# Computed edits to a 63-residue minibinder against MsrA

Target, peptide methionine sulfoxide reductase MsrA from Candidatus Pelagibacterales (possibly one domain of it): MRIFFYLFLFISLHPKAYSNIQSVYFAGGCFWCVEEVFEKTTGVVNVESGYSGGDKKNPTYMEVVTGNTGHIEATKIDFDPEIIDTNQLVKTLFLNIDPFDNEGQFCDKGYSYRSAIFSNDQELINQAKELIQKIEKNHNEKVQLMILPFKNFYLAEDYHQDYYKKNPIRYNYYKYSCGREKRINQIKLNLK

Starting binder: SKEERERRIKQLMRMADELLRREAREQGQPPPPFPAHPRPGPPQNKEVDEVLKVLLTMIMALQ

The predicted pose of the binder on its target:
Amino acid sequence: MRIFFYLFLFISLHPKAYSNIQSVYFAGGCFWCVEEVFEKTTGVVNVESGYSGGDKKNPTYMEVVTGNTGHIEATKIDFDPEIIDTNQLVKTLFLNIDPFDNEGQFCDKGYSYRSAIFSNDQELINQAKELIQKIEKNHNEKVQLMILPFKNFYLAEDYHQDYYKKNPIRYNYYKYSCGREKRINQIKLNLK
Amino acid sequence: SKEERERRIKQLMRMADELLRREAREQGQPPPPFPAHPRPGPPQNKEVDEVLKVLLTMIMALQ
């Protein structure tokens, strides 16, 4: 009887493994695709699609896509630092974008689709800059991902959240026809 | 041949894009950009989704 009591008590005392969740704010083109990447990343506990970089409060998708708000499609990525660190998250971002594109990302053109890291954390900024230098050396091409100060993050419309789960047929056709995976495979990004 | 498969894939993609453009017109929406990037809007047509699923399945089989 005492052994069963210890096992029950032990199991019920471990429901809070994530008391110290942290966040980063990444842009890598269409946030449907970036959301899928990070929701499938071990150590990431939540991803929200939204807008960052501009001054307009609570922008709509249609306002952002004009390119006139200064906002970029971004994701808020909540992670457990006991499982994954910011250096690994930055590497994951670069491996899932075209880091050399200054016009957007893949089939999506315009400022609101550019790649970026929004941060005021000097350690994260330094990790990104160090990786940029390595990529530029390895590929002999300028990295166009922007490192910008973080000001605000505005949640995108509910329609956009978890789009890859809610609309798998439309999402997979879009992702295929956009050529995202094909271009990533052509780049063969070297982080070593 | 790889070239023949790529040509057939492009044909299937054109069919999918035309299907989605027709749906947008019927819903009173502007045509989607190519490749079709869906926008927030009215509920999606289930019949269009069934046809799109067939086209996507054929595309994946040719890769």

## The site and the starting interface

MsrA enzymes repair oxidized methionine in proteins. The structures and the effects on binding described here are all computed: they are plausible estimates from a structure prediction model, and nothing was measured.

The target site combined helical residues, among them W32, Y61, Y159, H160, Y163, R170, Y173 and Y176, with loop residues such as C107, D108, Y113 and N167. It was rich in aromatic rings, with a positive charge at R170 and a negative one at D108.

The binder had two helices joined by a proline-rich loop. On helix 1, I9, M13, A16 and L20 lay along target residues Y173 and Y176, D17 hydrogen-bonded to Y173, and E23 formed a salt bridge with R170. On helix 2, D49 formed a second salt bridge with R170, while L52, K53, L56, I59 and M60 covered I169, N172, Y173 and Y176. In the loop, H37, P38 and P40 met the aromatic group around W32, Y61, Y159 and Y174.

Each mutant below was built on the incumbent, the best design up to that point.

## E to P at position 23, P to I at position 40

This mutant changed helix 1 and the loop together, and its predicted binding was reduced; the starting design remained the incumbent. E23 had paired with target R170, and P23, which has no charge, made no steady contact. P40 had rested on Y61, Y159 and H160, but I40 touched nothing steadily. Binder R39 gained contacts with W32 and E73, which evidently did not compensate. The two edits cannot be separated.

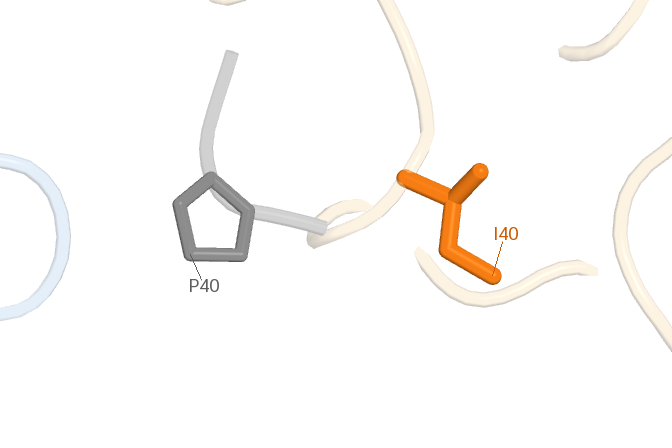
Close-up of P40I, with the old binder (gray side chain) laid onto the new pose (orange side chain); no target residue, which would be blue, is close enough to be drawn. Dashes in these pictures mark polar contacts in a single prediction; the text goes by what most predictions agree on, which may be fewer bonds.

## E to N at position 23, L to M at position 52, I to A at position 59

Predicted binding was strongly reduced by this trio, and the incumbent stood. Before the edits, E23 held R170 by charge, L52 sat against I169, R170 and Y173, and I59 covered Y176. N23 is neutral and A59 is much smaller, so lost charge and lost contact area may both have contributed. The model placed the mutant without confidence, so its new contacts cannot be read.

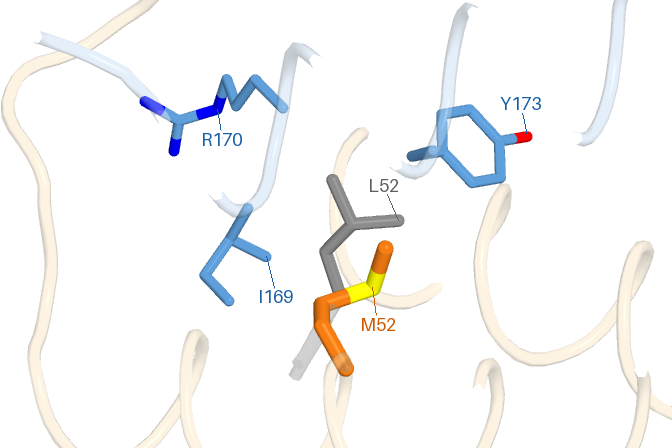
Close-up of L52M beside target residues I169, R170 and Y173.

## L to F at position 20, N to M at position 45, D to S at position 49

With these three edits, predicted binding was again strongly reduced, leaving the incumbent in place. L20 had packed against R170 and Y173, N45 had only grazed R170, and D49 had formed a salt bridge with R170. S49 carries no charge and could not keep that bridge, a likely part of the loss. No reliable pose emerged to show what F20 or M45 did.

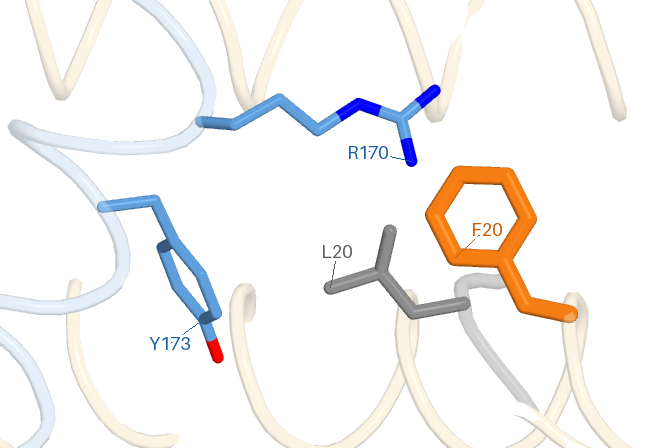
Close-up of L20F, with the mutant laid onto the earlier design's pose, near target residues R170 and Y173.

## M to A at position 13, V to A at position 48, I to L at position 59

The incumbent survived this mutant too, whose predicted binding was strongly reduced. M13 had covered Y176 and S177 while its backbone hydrogen-bonded to Y173; I59 had packed on Y176, and V48 had made slight contact with R170. Alanine at 13 offers far less surface, which may have mattered, but the uncertain pose leaves the three edits entangled.

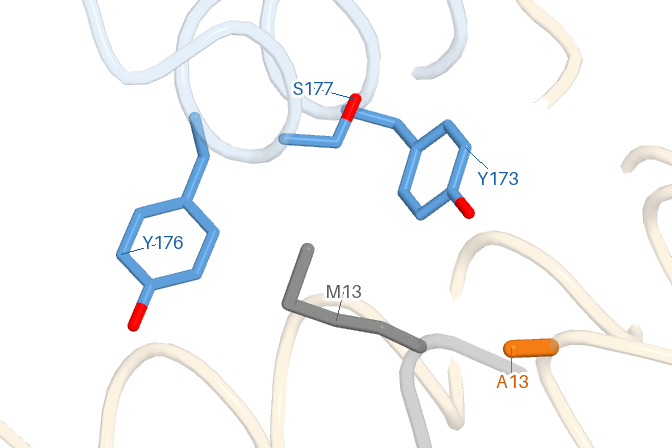
Close-up of M13A, with target residues Y173, Y176 and S177.

## P to L at position 42

This single loop edit improved predicted binding, and the mutant became the incumbent. P42 had made no steady contact with the target, and L42 only brushed Y159. So slight a contact does not explain the gain.

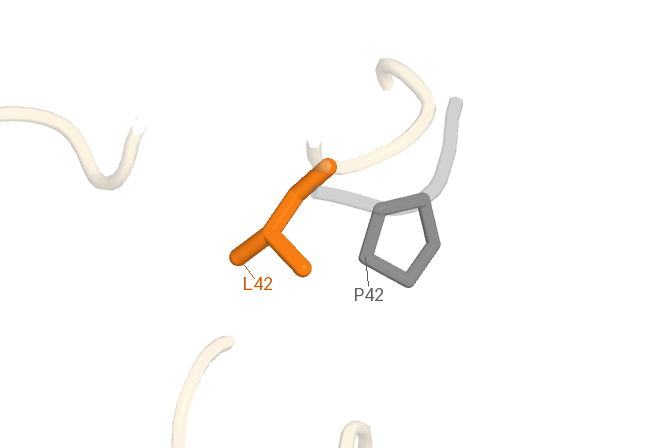
Close-up of P42L; no target residue is close enough to be drawn.

## E to A at position 23

Made alone on the L42 design, this edit strongly reduced predicted binding and was not carried forward. E23 had formed a salt bridge with target R170. Alanine has no charge to offer the arginine, the simplest explanation for the loss, although the mutant's own pose was too uncertain to inspect.

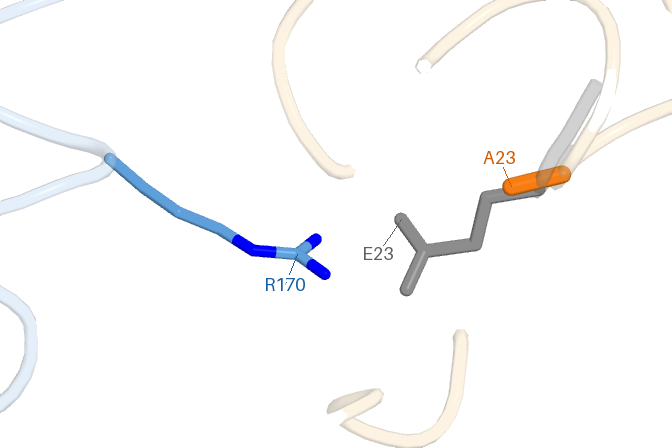
Close-up of E23A facing target residue R170.

## L to W at position 20, P to I at position 40, K to F at position 53

Here predicted binding was strongly reduced, and the L42 design stayed the incumbent. L20 had packed on Y173, P40 on Y61 and Y159, and K53 on I169. All three replacements were hydrophobic, two of them large and aromatic; bulk may have been poorly tolerated, but without a trustworthy pose neither the cause nor the responsible edit can be identified.

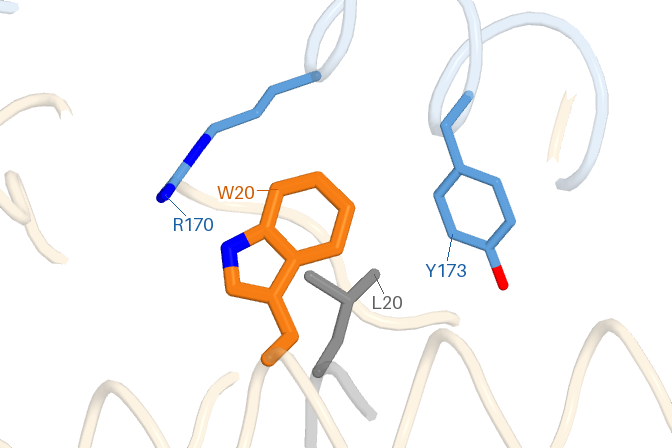
Close-up of L20W, with target residues R170 and Y173.

## D to T at position 17, P to K at position 40, M to W at position 60

Predicted binding was strongly reduced, so the incumbent was kept. T17 preserved the hydrogen bond that D17 had made to Y173. In contrast, K40 only skimmed Y61 and Y159, where P40 had packed, and W60 lost M60's steady contact with Y176. The backbone hydrogen bonds from M13 to Y173 and from R39 to Y159 also disappeared. Weaker contact at 40 and 60 is a reasonable inference for the decline, with no way to divide it between them.

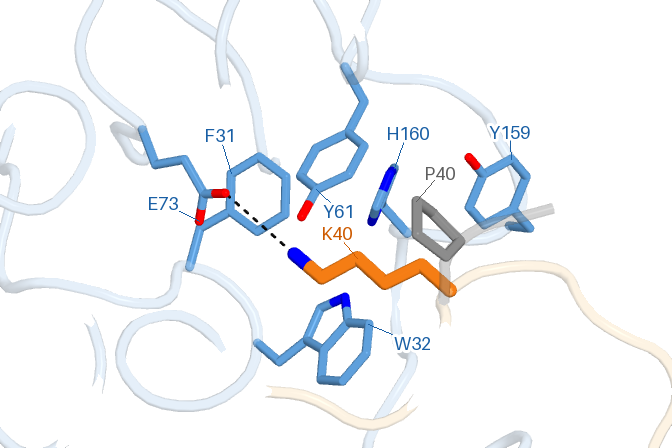
Close-up of P40K among target residues F31, W32, Y61, E73, Y159 and H160.

## E to M at position 23

A second lone edit at this position strongly reduced predicted binding, and the incumbent did not change. Methionine is long but uncharged, so it could not replace E23's salt bridge with R170. This suggests that charge, not merely side-chain length, was what R170 required. Again, the mutant's pose was not dependable.

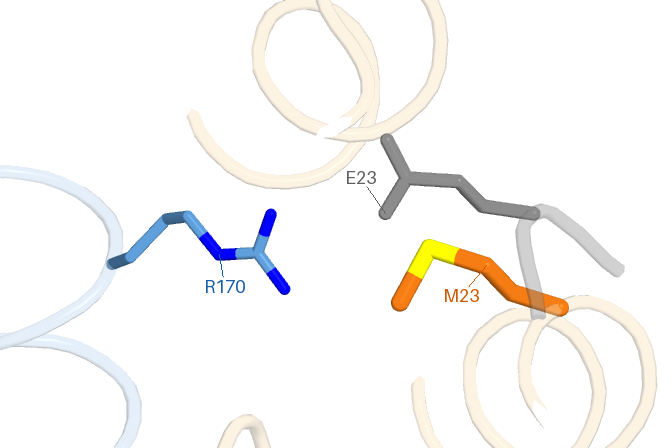
Close-up of E23M facing target residue R170.

## A to Q at position 36, P to V at position 38, Q to S at position 44

For this loop mutant, predicted binding was reduced, though less severely, and the incumbent remained. V38 kept P38's contact with W32 but lost those with Y163 and Y174. Q36 touched only Y174, where A36 had lightly met Y173, Y174 and S177. S44 retained Q44's hydrogen bond to N167. The shrunken contact at 36 and 38 probably contributed, in unknown shares.

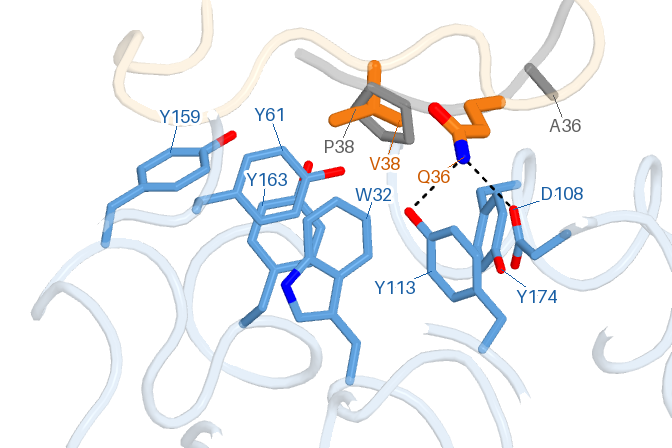
Close-up of P38V and A36Q, with target residues W32, Y61, D108, Y113, Y159, Y163 and Y174.

## L to S at position 20, F to N at position 34, L to I at position 52

These edits strongly reduced predicted binding, and the L42 design was retained. L20 had packed on Y173, L52 on I169, R170 and Y173, and F34 had lightly touched C107. S20 and N34 put small or polar groups where hydrophobic ones had been, a plausible cause. The model gave no firm pose for checking this.

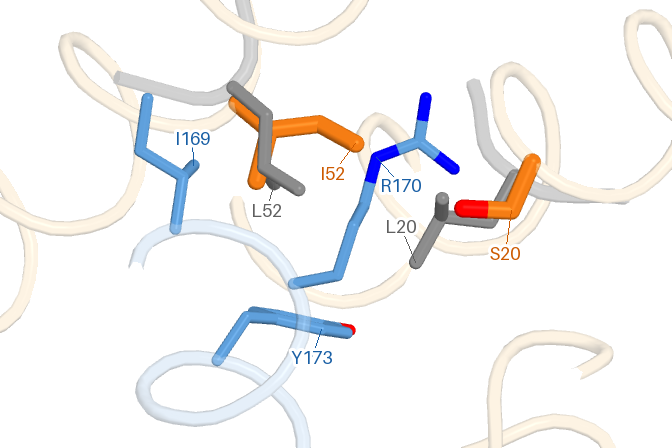
Close-up of L52I and L20S, with target residues I169, R170 and Y173.

## M to R at position 13, A to G at position 36, L to F at position 56

Predicted binding was improved, and all three edits were carried forward in a new incumbent. R13 kept the backbone hydrogen bond to Y173 and the contact with Y176, while its side chain added hydrogen bonds to S177, including one to that residue's backbone. F56 held N172 and Y173 and also reached Y176. G36 made the same light contacts as A36. The new polar and aromatic contacts probably helped, but the edits were not tested apart.

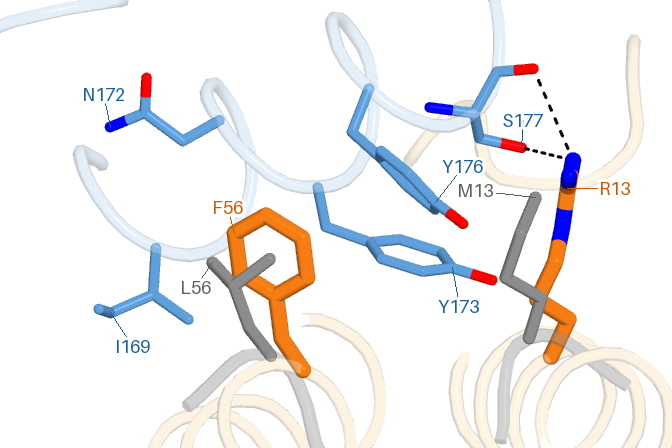
Close-up of M13R and L56F, with target residues I169, N172, Y173, Y176 and S177.

## R to Y at position 13, G to W at position 41

This pair strongly reduced predicted binding, and the R13 design stayed the incumbent. Y13 packed on Y173, Y176 and S177 but lost R13's hydrogen bonds. W41 packed on Y61 and Y159, yet H37 lost its contacts with W32 and Y174, and P40 lost Y61. The new aromatic contacts apparently did not repay those losses; which edit did more harm is unknown.

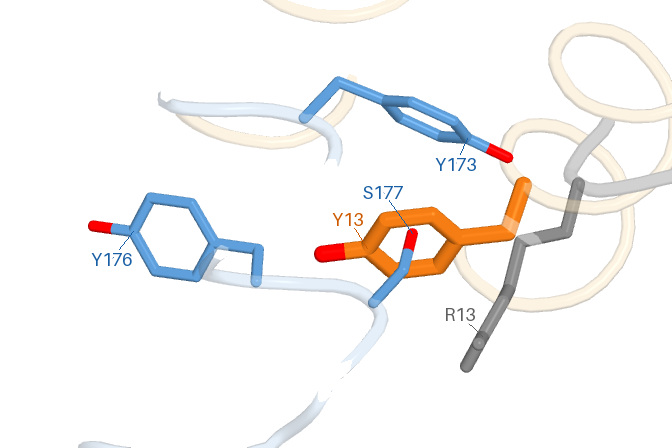
Close-up of R13Y, with target residues Y173, Y176 and S177.

## A to R at position 16, D to Y at position 49

Predicted binding was strongly reduced, and the incumbent held. A16 had packed on Y173, and D49 had formed a salt bridge with R170. Y49 lacks the negative charge for that bridge, and R16 put a large charged group in place of a small one. Either could account for the loss, and the unsettled pose does not decide between them.

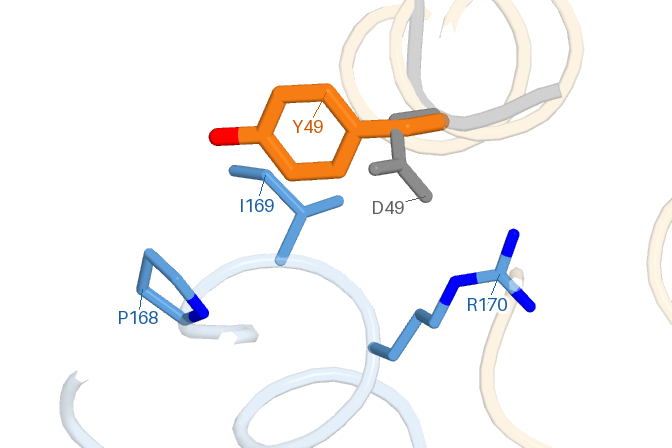
Close-up of D49Y, with the mutant laid onto the earlier design's pose, near target residues P168, I169 and R170.

## H to K at position 37, V to E at position 51

Predicted binding was improved, and this mutant became the incumbent. K37 kept H37's contacts with W32 and Y174 and added a salt bridge with D108 and a hydrogen bond to Y113. Opposite charges make the D108 pairing a likely source of the gain. Position 51 had no steady target contact before or after. F34 also gained packing on C107, S177 and C178, while P38 lost Y163.

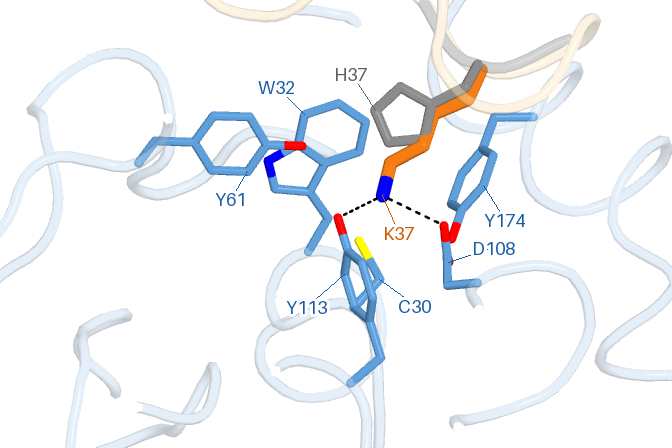
Close-up of H37K, with target residues C30, W32, Y61, D108, Y113 and Y174.

## The final design

That last mutant was the best overall, with predicted binding strongly improved over the start. It carried R13, K37, G36, L42, E51 and F56, in a confidently predicted interface.

Final binder: SKEERERRIKQLRRMADELLRREAREQGQPPPPFPGKPRPGLPQNKEVDEELKVLFTMIMALQ

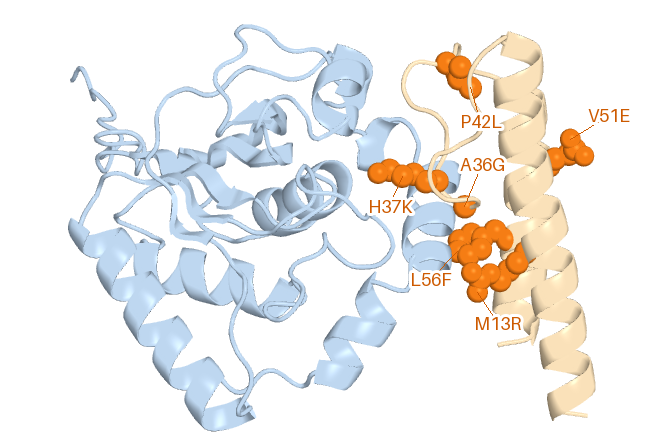
The whole final complex, with the target pale blue, the binder pale orange, and side chains that differ from the start shown as orange spheres.

## What this target wants from a binder

The predictions most clearly favor a negative charge at binder position 23, facing target R170: alanine and methionine each failed there alone. D49 pairs with the same arginine, and both mutants that neutralized it lost ground, though alongside other edits.

Around Y173 and Y176, the predictions favor keeping the hydrophobic side chains at 20, 52, 59 and 60, with the caveat that each was changed only in company. Arginine at 13, able to hydrogen-bond to S177, and phenylalanine at 56 arrived together in an improved design; alanine or tyrosine at 13 appeared only in losing ones.

In the loop, lysine at 37 suits D108 and its aromatic neighbors. Proline at 40 looks worth keeping, since isoleucine and lysine there both accompanied losses. Leucine at 42 helped for reasons the contacts do not reveal.

What to avoid, on this evidence, is removing the acids that face R170, or trading established contacts for sheer bulk.